Substitutions in a minibinder against a Dysgonomonas lipocalin-like protein

The starting design is a 73-residue, four-helix minibinder that lies against strands and loops of a lipocalin-like domain-containing protein from Dysgonomonas. All structures and binding outcomes here are predictions, with no experimental measurements behind them.

Target sequence: MKHLSCVLLVVLVISCSSDNENEPEYIDNSLLWGSWYRKDTSVDSTVYIFKTDLCTSEYWETWPTTSKVDSYSWTYKLTKDNIILNDKHERPYKLAGNKLSVFENKSTWIEYTKVE

Starting binder: MSKEEIKKLVIEAMKKALDRGNEQGALALLRRLMEFLGEEKKFPEFLDKVREKIEDGSDEAYDIMYDFLDRLD

The end of binder helix 1 hydrogen-bonds to target Arg38, Asp40 and Asn105. Helix 2 rests on target Tyr59 and Tyr72, helix 3 runs past target Tyr72, Trp74 and His89, and helix 4 meets the target around Lys106. Each trial makes substitutions in the parent, the best binder so far, and is compared with it.

Trial 1. According to the prediction, p.Gln24Ile with p.Glu55Ala makes the binder better at holding the target. In helix 2, Ile24 gives up glutamine's hydrogen bond to target Ser57 and nestles against Ser57, Tyr59, Asp70 and Tyr72, where the aromatic rings plausibly favor a nonpolar partner. In helix 3, Ala55 keeps the contacts with target Tyr72 and Trp74 and adds a backbone hydrogen bond to Asn86. This trial cannot divide the credit, and both substitutions carry forward.

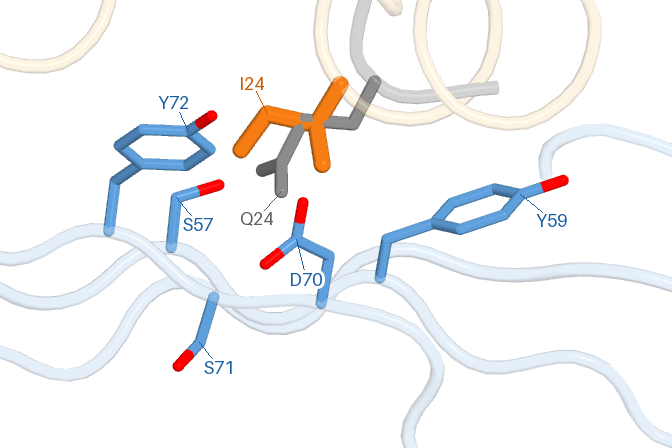
Position 24 in p.Gln24Ile with target Ser57, Tyr59, Asp70 and Tyr72, showing the old side chain in gray, the new in orange and target residues in blue. In every panel, a dashed line is a polar contact in that particular model; the text counts only contacts that most of the models share.

Trial 2. With p.Asp48Glu and p.Asp59Ala in place, the modelled binder appears to match the parent. Position 48, in helix 3, has no lasting target contact either way. In helix 4, Ala59 loses the salt bridge to target Lys106 and only grazes Arg91 and Glu104, suggesting that this bridge is dispensable. The parent stays.

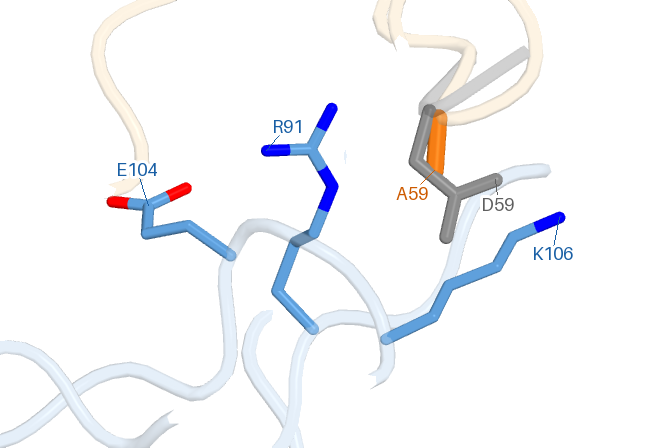
The p.Asp59Ala site with target Arg91, Glu104 and Lys106.

Trial 3. Bottom line on p.Leu18Phe, p.Arg51His and p.Asp56Val: much poorer predicted binding. In the parent, Leu18 of helix 1 brushes target Asn105, while in helix 3 Arg51 leans on target Tyr72 and Asp56 hydrogen-bonds to Asn86 and His89. Valine cannot make aspartate's side-chain hydrogen bond, but the variant has no reliable placement, so the cause is unresolved. The parent stays.

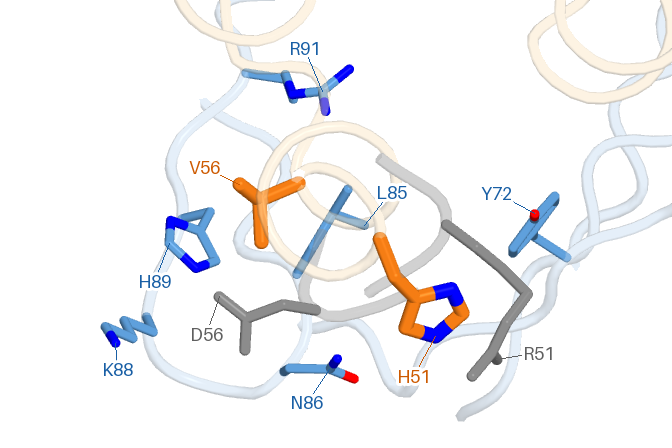
The p.Asp56Val and p.Arg51His sites, overlaid on the parent's pose, with target Tyr72, Asn86 and His89.

Trial 4. The prediction has p.Asp63Asn making the binder worse at holding the target. Asp63 in helix 4 forms a salt bridge with target Lys106, whereas the similarly sized, neutral Asn63 keeps no stable contact. Binder Ser58 also slips off target His89. The lost charge probably matters in this parent, which is retained.

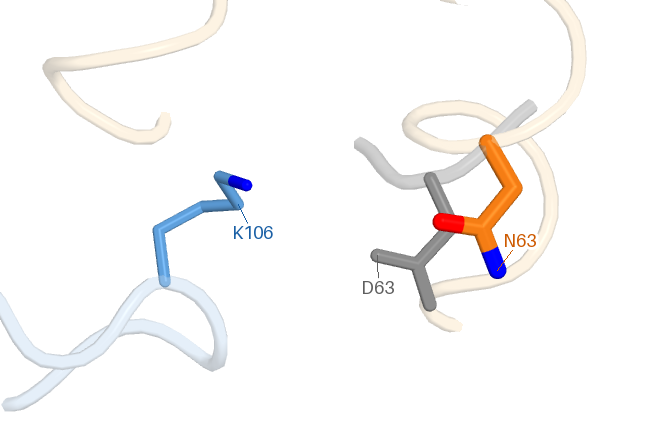
The p.Asp63Asn site with target Lys106.

Trial 5. With p.Ser58Asn and p.Asp59Gln, the binder is expected to underperform the parent. In the loop before helix 4, Asn58 still touches target His89 but loses a backbone hydrogen bond to Arg91. Gln59 trades the salt bridge with target Lys106 for hydrogen bonds to the backbone of Phe103 and Glu104. Since Ala59 is tolerated in trial 2, the lost bridge alone seems an unlikely explanation. Neither substitution is kept.

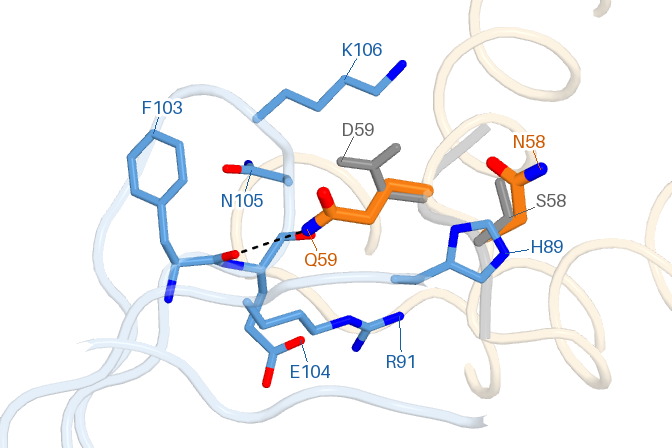
The p.Asp59Gln and p.Ser58Asn sites with target His89, Arg91, Phe103, Glu104 and Lys106.

Trial 6. Bottom line on p.Arg51Leu and p.Glu60Arg: a large drop in predicted binding. The variant cannot be placed with confidence. In the parent, Arg51 lies against target Tyr72 and Glu60 of helix 4 has no persistent contact. That casts suspicion on losing the arginine, though the charge reversal could also contribute. The parent stays.

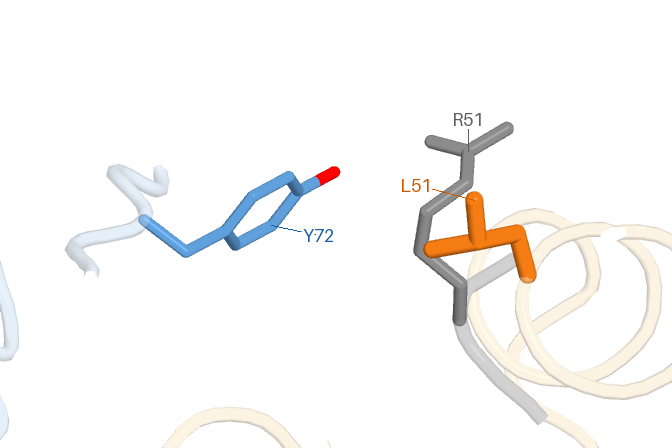
The p.Arg51Leu site with target Tyr72.

Trial 7. According to the prediction, p.Ile24Tyr with p.Ile54Met makes the binder far worse at holding the target. Both parent isoleucines press on target Tyr72, and Ile54 in helix 3 also makes a backbone hydrogen bond to Trp74. A bulky ring or a longer, flexible chain may fit this patch badly, but no dependable pose emerges to show which. Both are discarded.

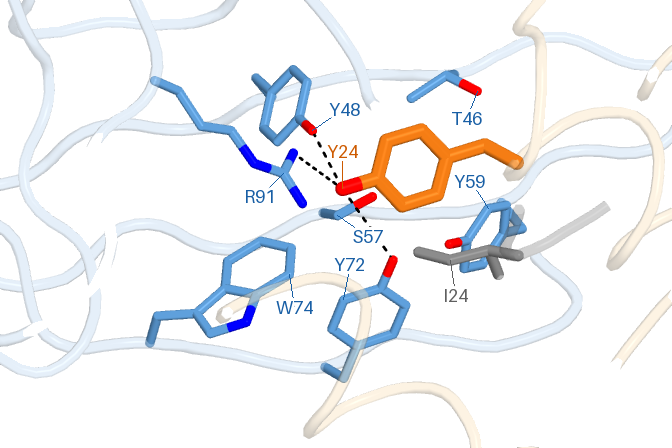
The p.Ile24Tyr site with target Ser57, Tyr59, Tyr72 and Trp74.

Trial 8. With p.Arg20Met in place, the modelled binder appears to underperform the parent. This helix 1 position keeps its backbone hydrogen bond to target Arg38, and methionine adds contact with Asp40. The contacts do not explain the decline, although a positive side chain may suit that acidic neighbor better. Arg20 stays.

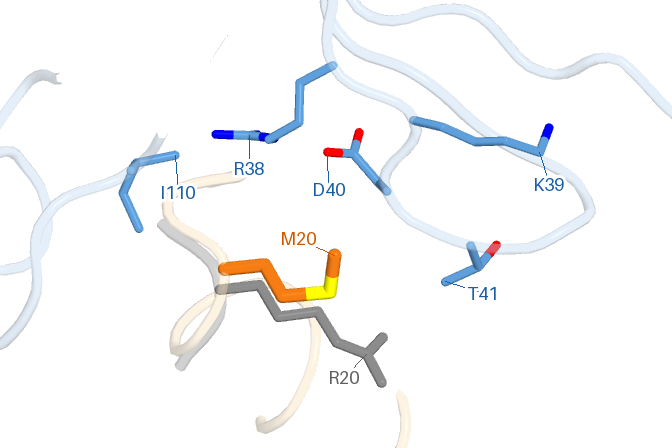
The p.Arg20Met site with target Arg38 and Asp40.

Trial 9. Bottom line on p.Asp59Glu and p.Glu60Asp: improved predicted binding. The longer Glu59 switches its salt bridge from target Lys106 to Arg91 and hydrogen-bonds to the backbone of Asn105, despite nearing the like-charged Glu104. Binder Asp63 loses its own bridge to Lys106, so that pairing is not always needed. Position 60 remains out of contact, making Glu59 the likelier cause, though it is not tested alone. Both carry forward.

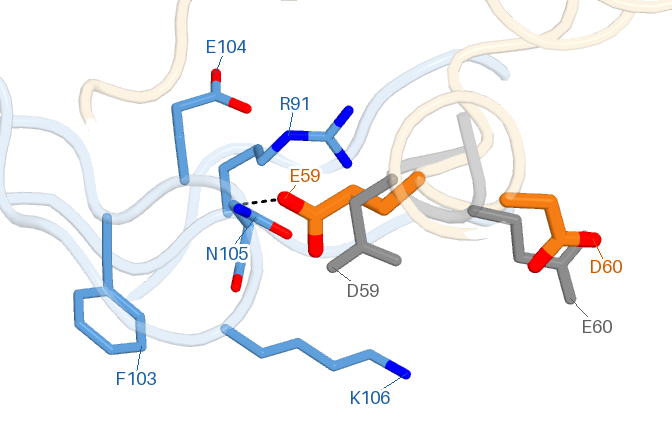
The p.Asp59Glu and p.Glu60Asp substitutions with target Arg91, Glu104, Asn105 and Lys106.

Trial 10. The prediction has p.Ile24Gln making the binder much worse at holding the target. Glutamine regains its hydrogen bond to target Ser57 but loses contact with Asp70, and hydrogen bonds from binder Ala55 to target Asn86 and binder Tyr66 to target Asn105 disappear. This reversal isolates position 24 and suggests that nonpolar packing is worth more here than the polar bond. Ile24 stays.

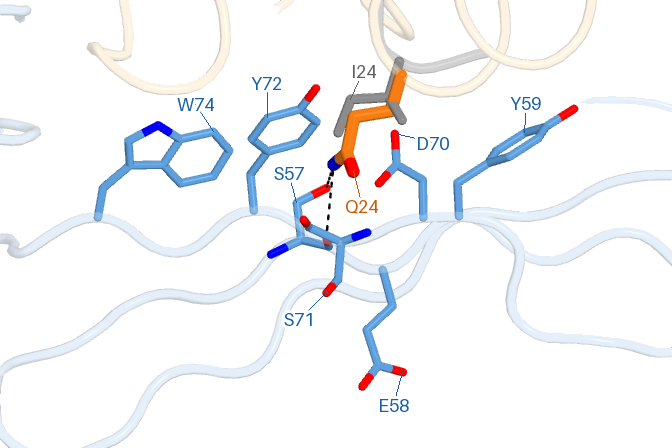
The p.Ile24Gln site with target Ser57, Tyr59, Asp70 and Tyr72.

Trial 11. With p.Ala28Val, the binder is expected to outbind the parent. Alanine in helix 2 touches only target Tyr59, while valine also reaches Val69, probably filling out the hydrophobic patch. Elsewhere, binder Gly21 gains a backbone hydrogen bond to target Arg38, although binder Ala55 loses its bond to Asn86. Val28 carries forward.

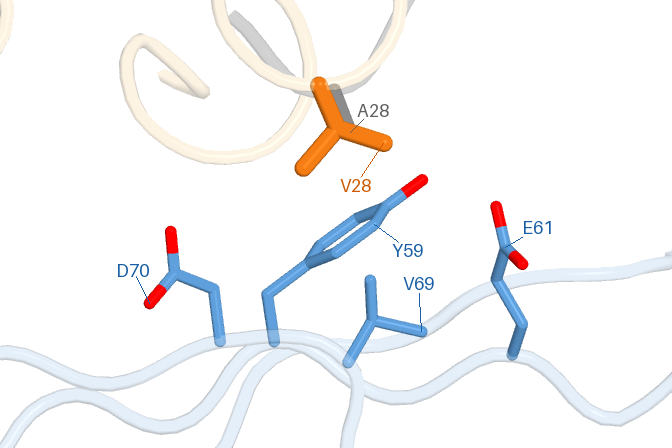
The p.Ala28Val site with target Tyr59 and Val69.

Trial 12. Bottom line on p.Arg32Leu and p.Ala55Gly: far poorer predicted binding. Leucine cannot replace the salt bridge from Arg32 in helix 2 to target Glu61. Glycine removes the methyl group beside target Tyr72 and may loosen helix 3. The variant's position is too uncertain to separate these effects, and the parent stays.

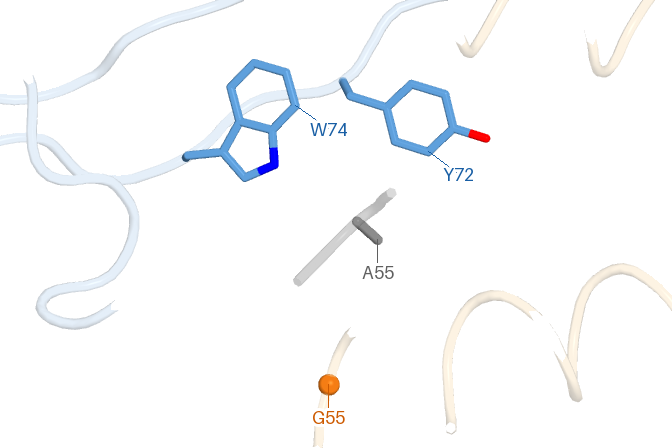
The p.Ala55Gly site, overlaid on the parent's pose, with target Tyr72 and Trp74.

Trial 13. According to the prediction, p.Arg31Glu with p.Ser58Ala makes the binder worse at holding the target. Arg31 in helix 2 only skims target Asp70, and Glu31 makes no lasting contact. Ala58 settles against target His89, which serine merely brushes, while binder Arg51 leaves target Tyr72. An added negative charge near Asp70 may be unfavorable, but neither substitution is isolated. Both are dropped.

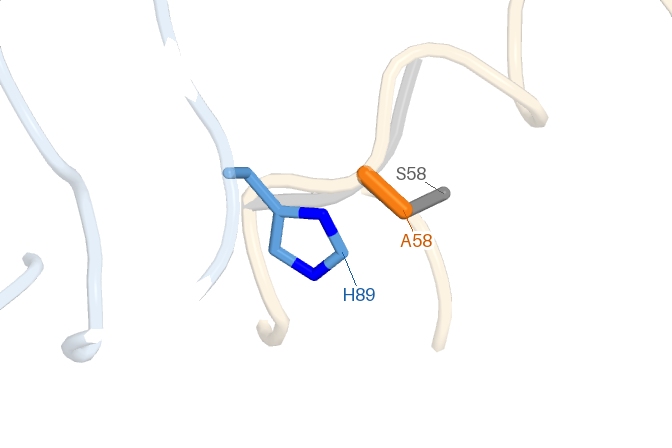
The p.Ser58Ala site with target His89.

Trial 14. With p.Leu47Val in place, the modelled binder appears to match the parent. Neither side chain at this helix 3 position engages the target consistently, which fits the neutral result. Leu47 stays.

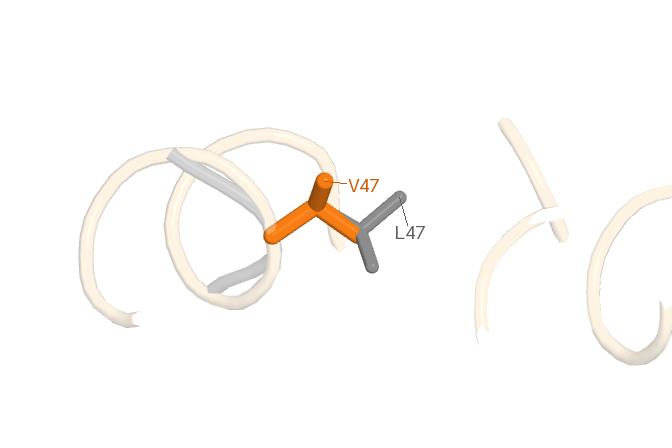
The p.Leu47Val site, with no target residue near enough to draw.

Trial 15. Bottom line on p.Arg51Leu, p.Asp56Tyr and p.Tyr66Gln: much poorer predicted binding. In the parent, Arg51 rests on target Tyr72, Asp56 hydrogen-bonds to Asn86 and His89, and Tyr66 in helix 4 hydrogen-bonds to Asn105. No trustworthy pose shows what survives. Replacing Arg51 or Asp56 again accompanies a large loss, but always alongside other substitutions. The parent stays.

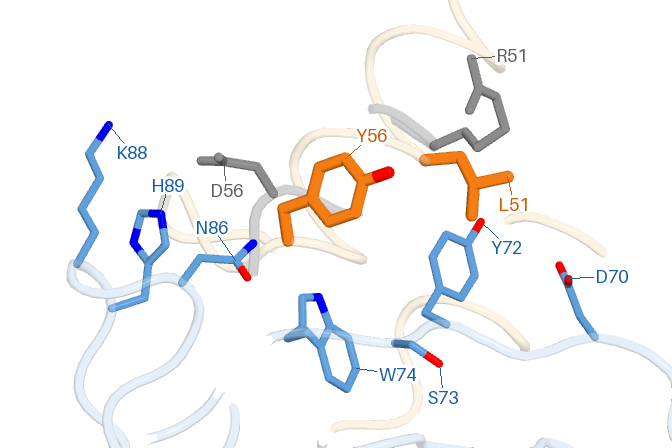
The p.Asp56Tyr and p.Arg51Leu sites, overlaid on the parent's pose, with target Tyr72, Asn86 and His89.

Trial 16. The prediction has p.Val10Ser, p.Leu29Lys and p.Pro44Ala making the binder better at holding the target. Leu29 in helix 2 has no stable contact, but Lys29 forms a salt bridge with target Asp44 and a hydrogen bond to Tyr59. Binder Arg51 also gains a bridge to target Asp70. Binder positions 10 and 44, in helices 1 and 3, stay off the interface. Lysine is the likeliest contributor, though the others could act through the fold. All three carry forward.

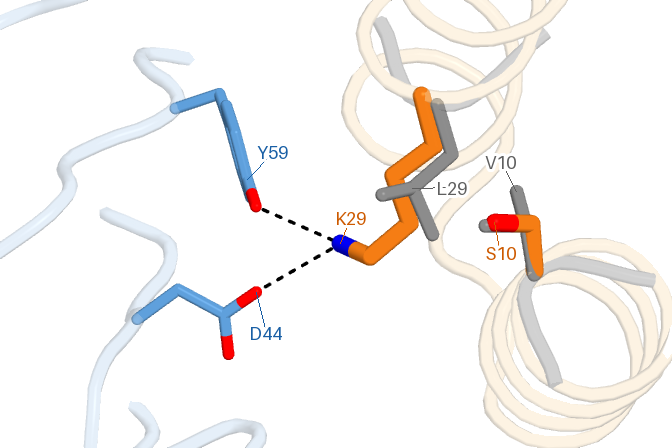
The p.Leu29Lys and p.Val10Ser substitutions with target Asp44 and Tyr59.

Trial 17. With p.Leu18Asn and p.Asn22His, the binder is expected to fall far short of the parent. The parent's Leu18 makes a backbone hydrogen bond to target Asn105, and Asn22, in the loop after helix 1, hydrogen-bonds to target Asp40 and touches Tyr59. Histidine may crowd that site, or asparagine may unsettle helix 1, but the variant's pose is too doubtful to tell. The parent stays.

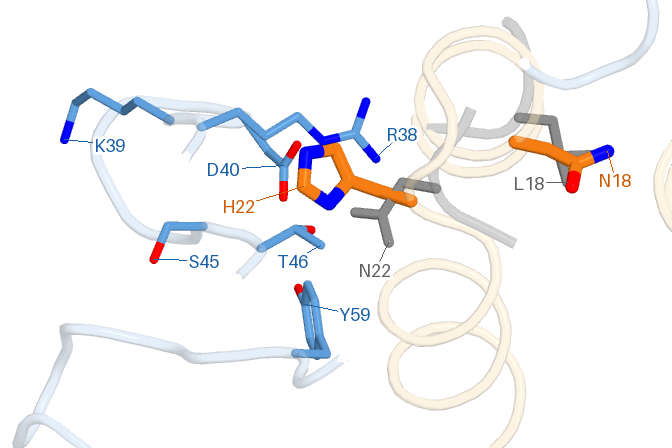
The p.Asn22His and p.Leu18Asn sites, overlaid on the parent's pose, with target Arg38, Asp40 and Tyr59.

The best design is the trial 16 variant, which has a confidently modelled interface and is predicted to bind far better than the start. It carries p.Val10Ser, p.Gln24Ile, p.Ala28Val, p.Leu29Lys, p.Pro44Ala, p.Glu55Ala, p.Asp59Glu and p.Glu60Asp.

Final binder: MSKEEIKKLSIEAMKKALDRGNEIGALVKLRRLMEFLGEEKKFAEFLDKVREKIADGSEDAYDIMYDFLDRLD

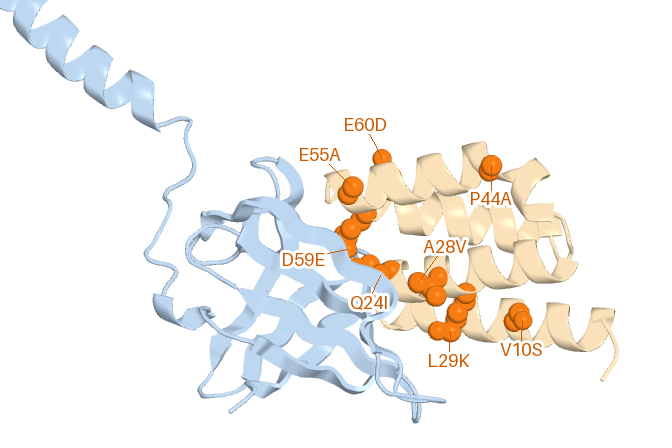
The final complex, with the target pale blue, the binder pale orange and side chains that differ from the start as orange spheres.

The predictions favor compact nonpolar side chains over target Tyr59, Val69 and Tyr72. Binder Ile24 and Val28 have the clearest support, with Ile54 and Ala55 completing the patch. Around it they favor complementary charges, though these are not tested singly: binder Lys29, Arg32 and Arg51 face target Asp44, Glu61 and Asp70, and binder Asp56 and Glu59 face target Lys88 and Arg91. Hydrogen bonds from binder positions 18 to 22, 54 to 57 and 66 secure the edges.

The predictions argue against glutamine at binder position 24, methionine at 20 and, in the parent tested, asparagine at 63. More tentatively, they discourage bulky rings at 22, 24 or 56 and removing the charges at 32, 51 or 56.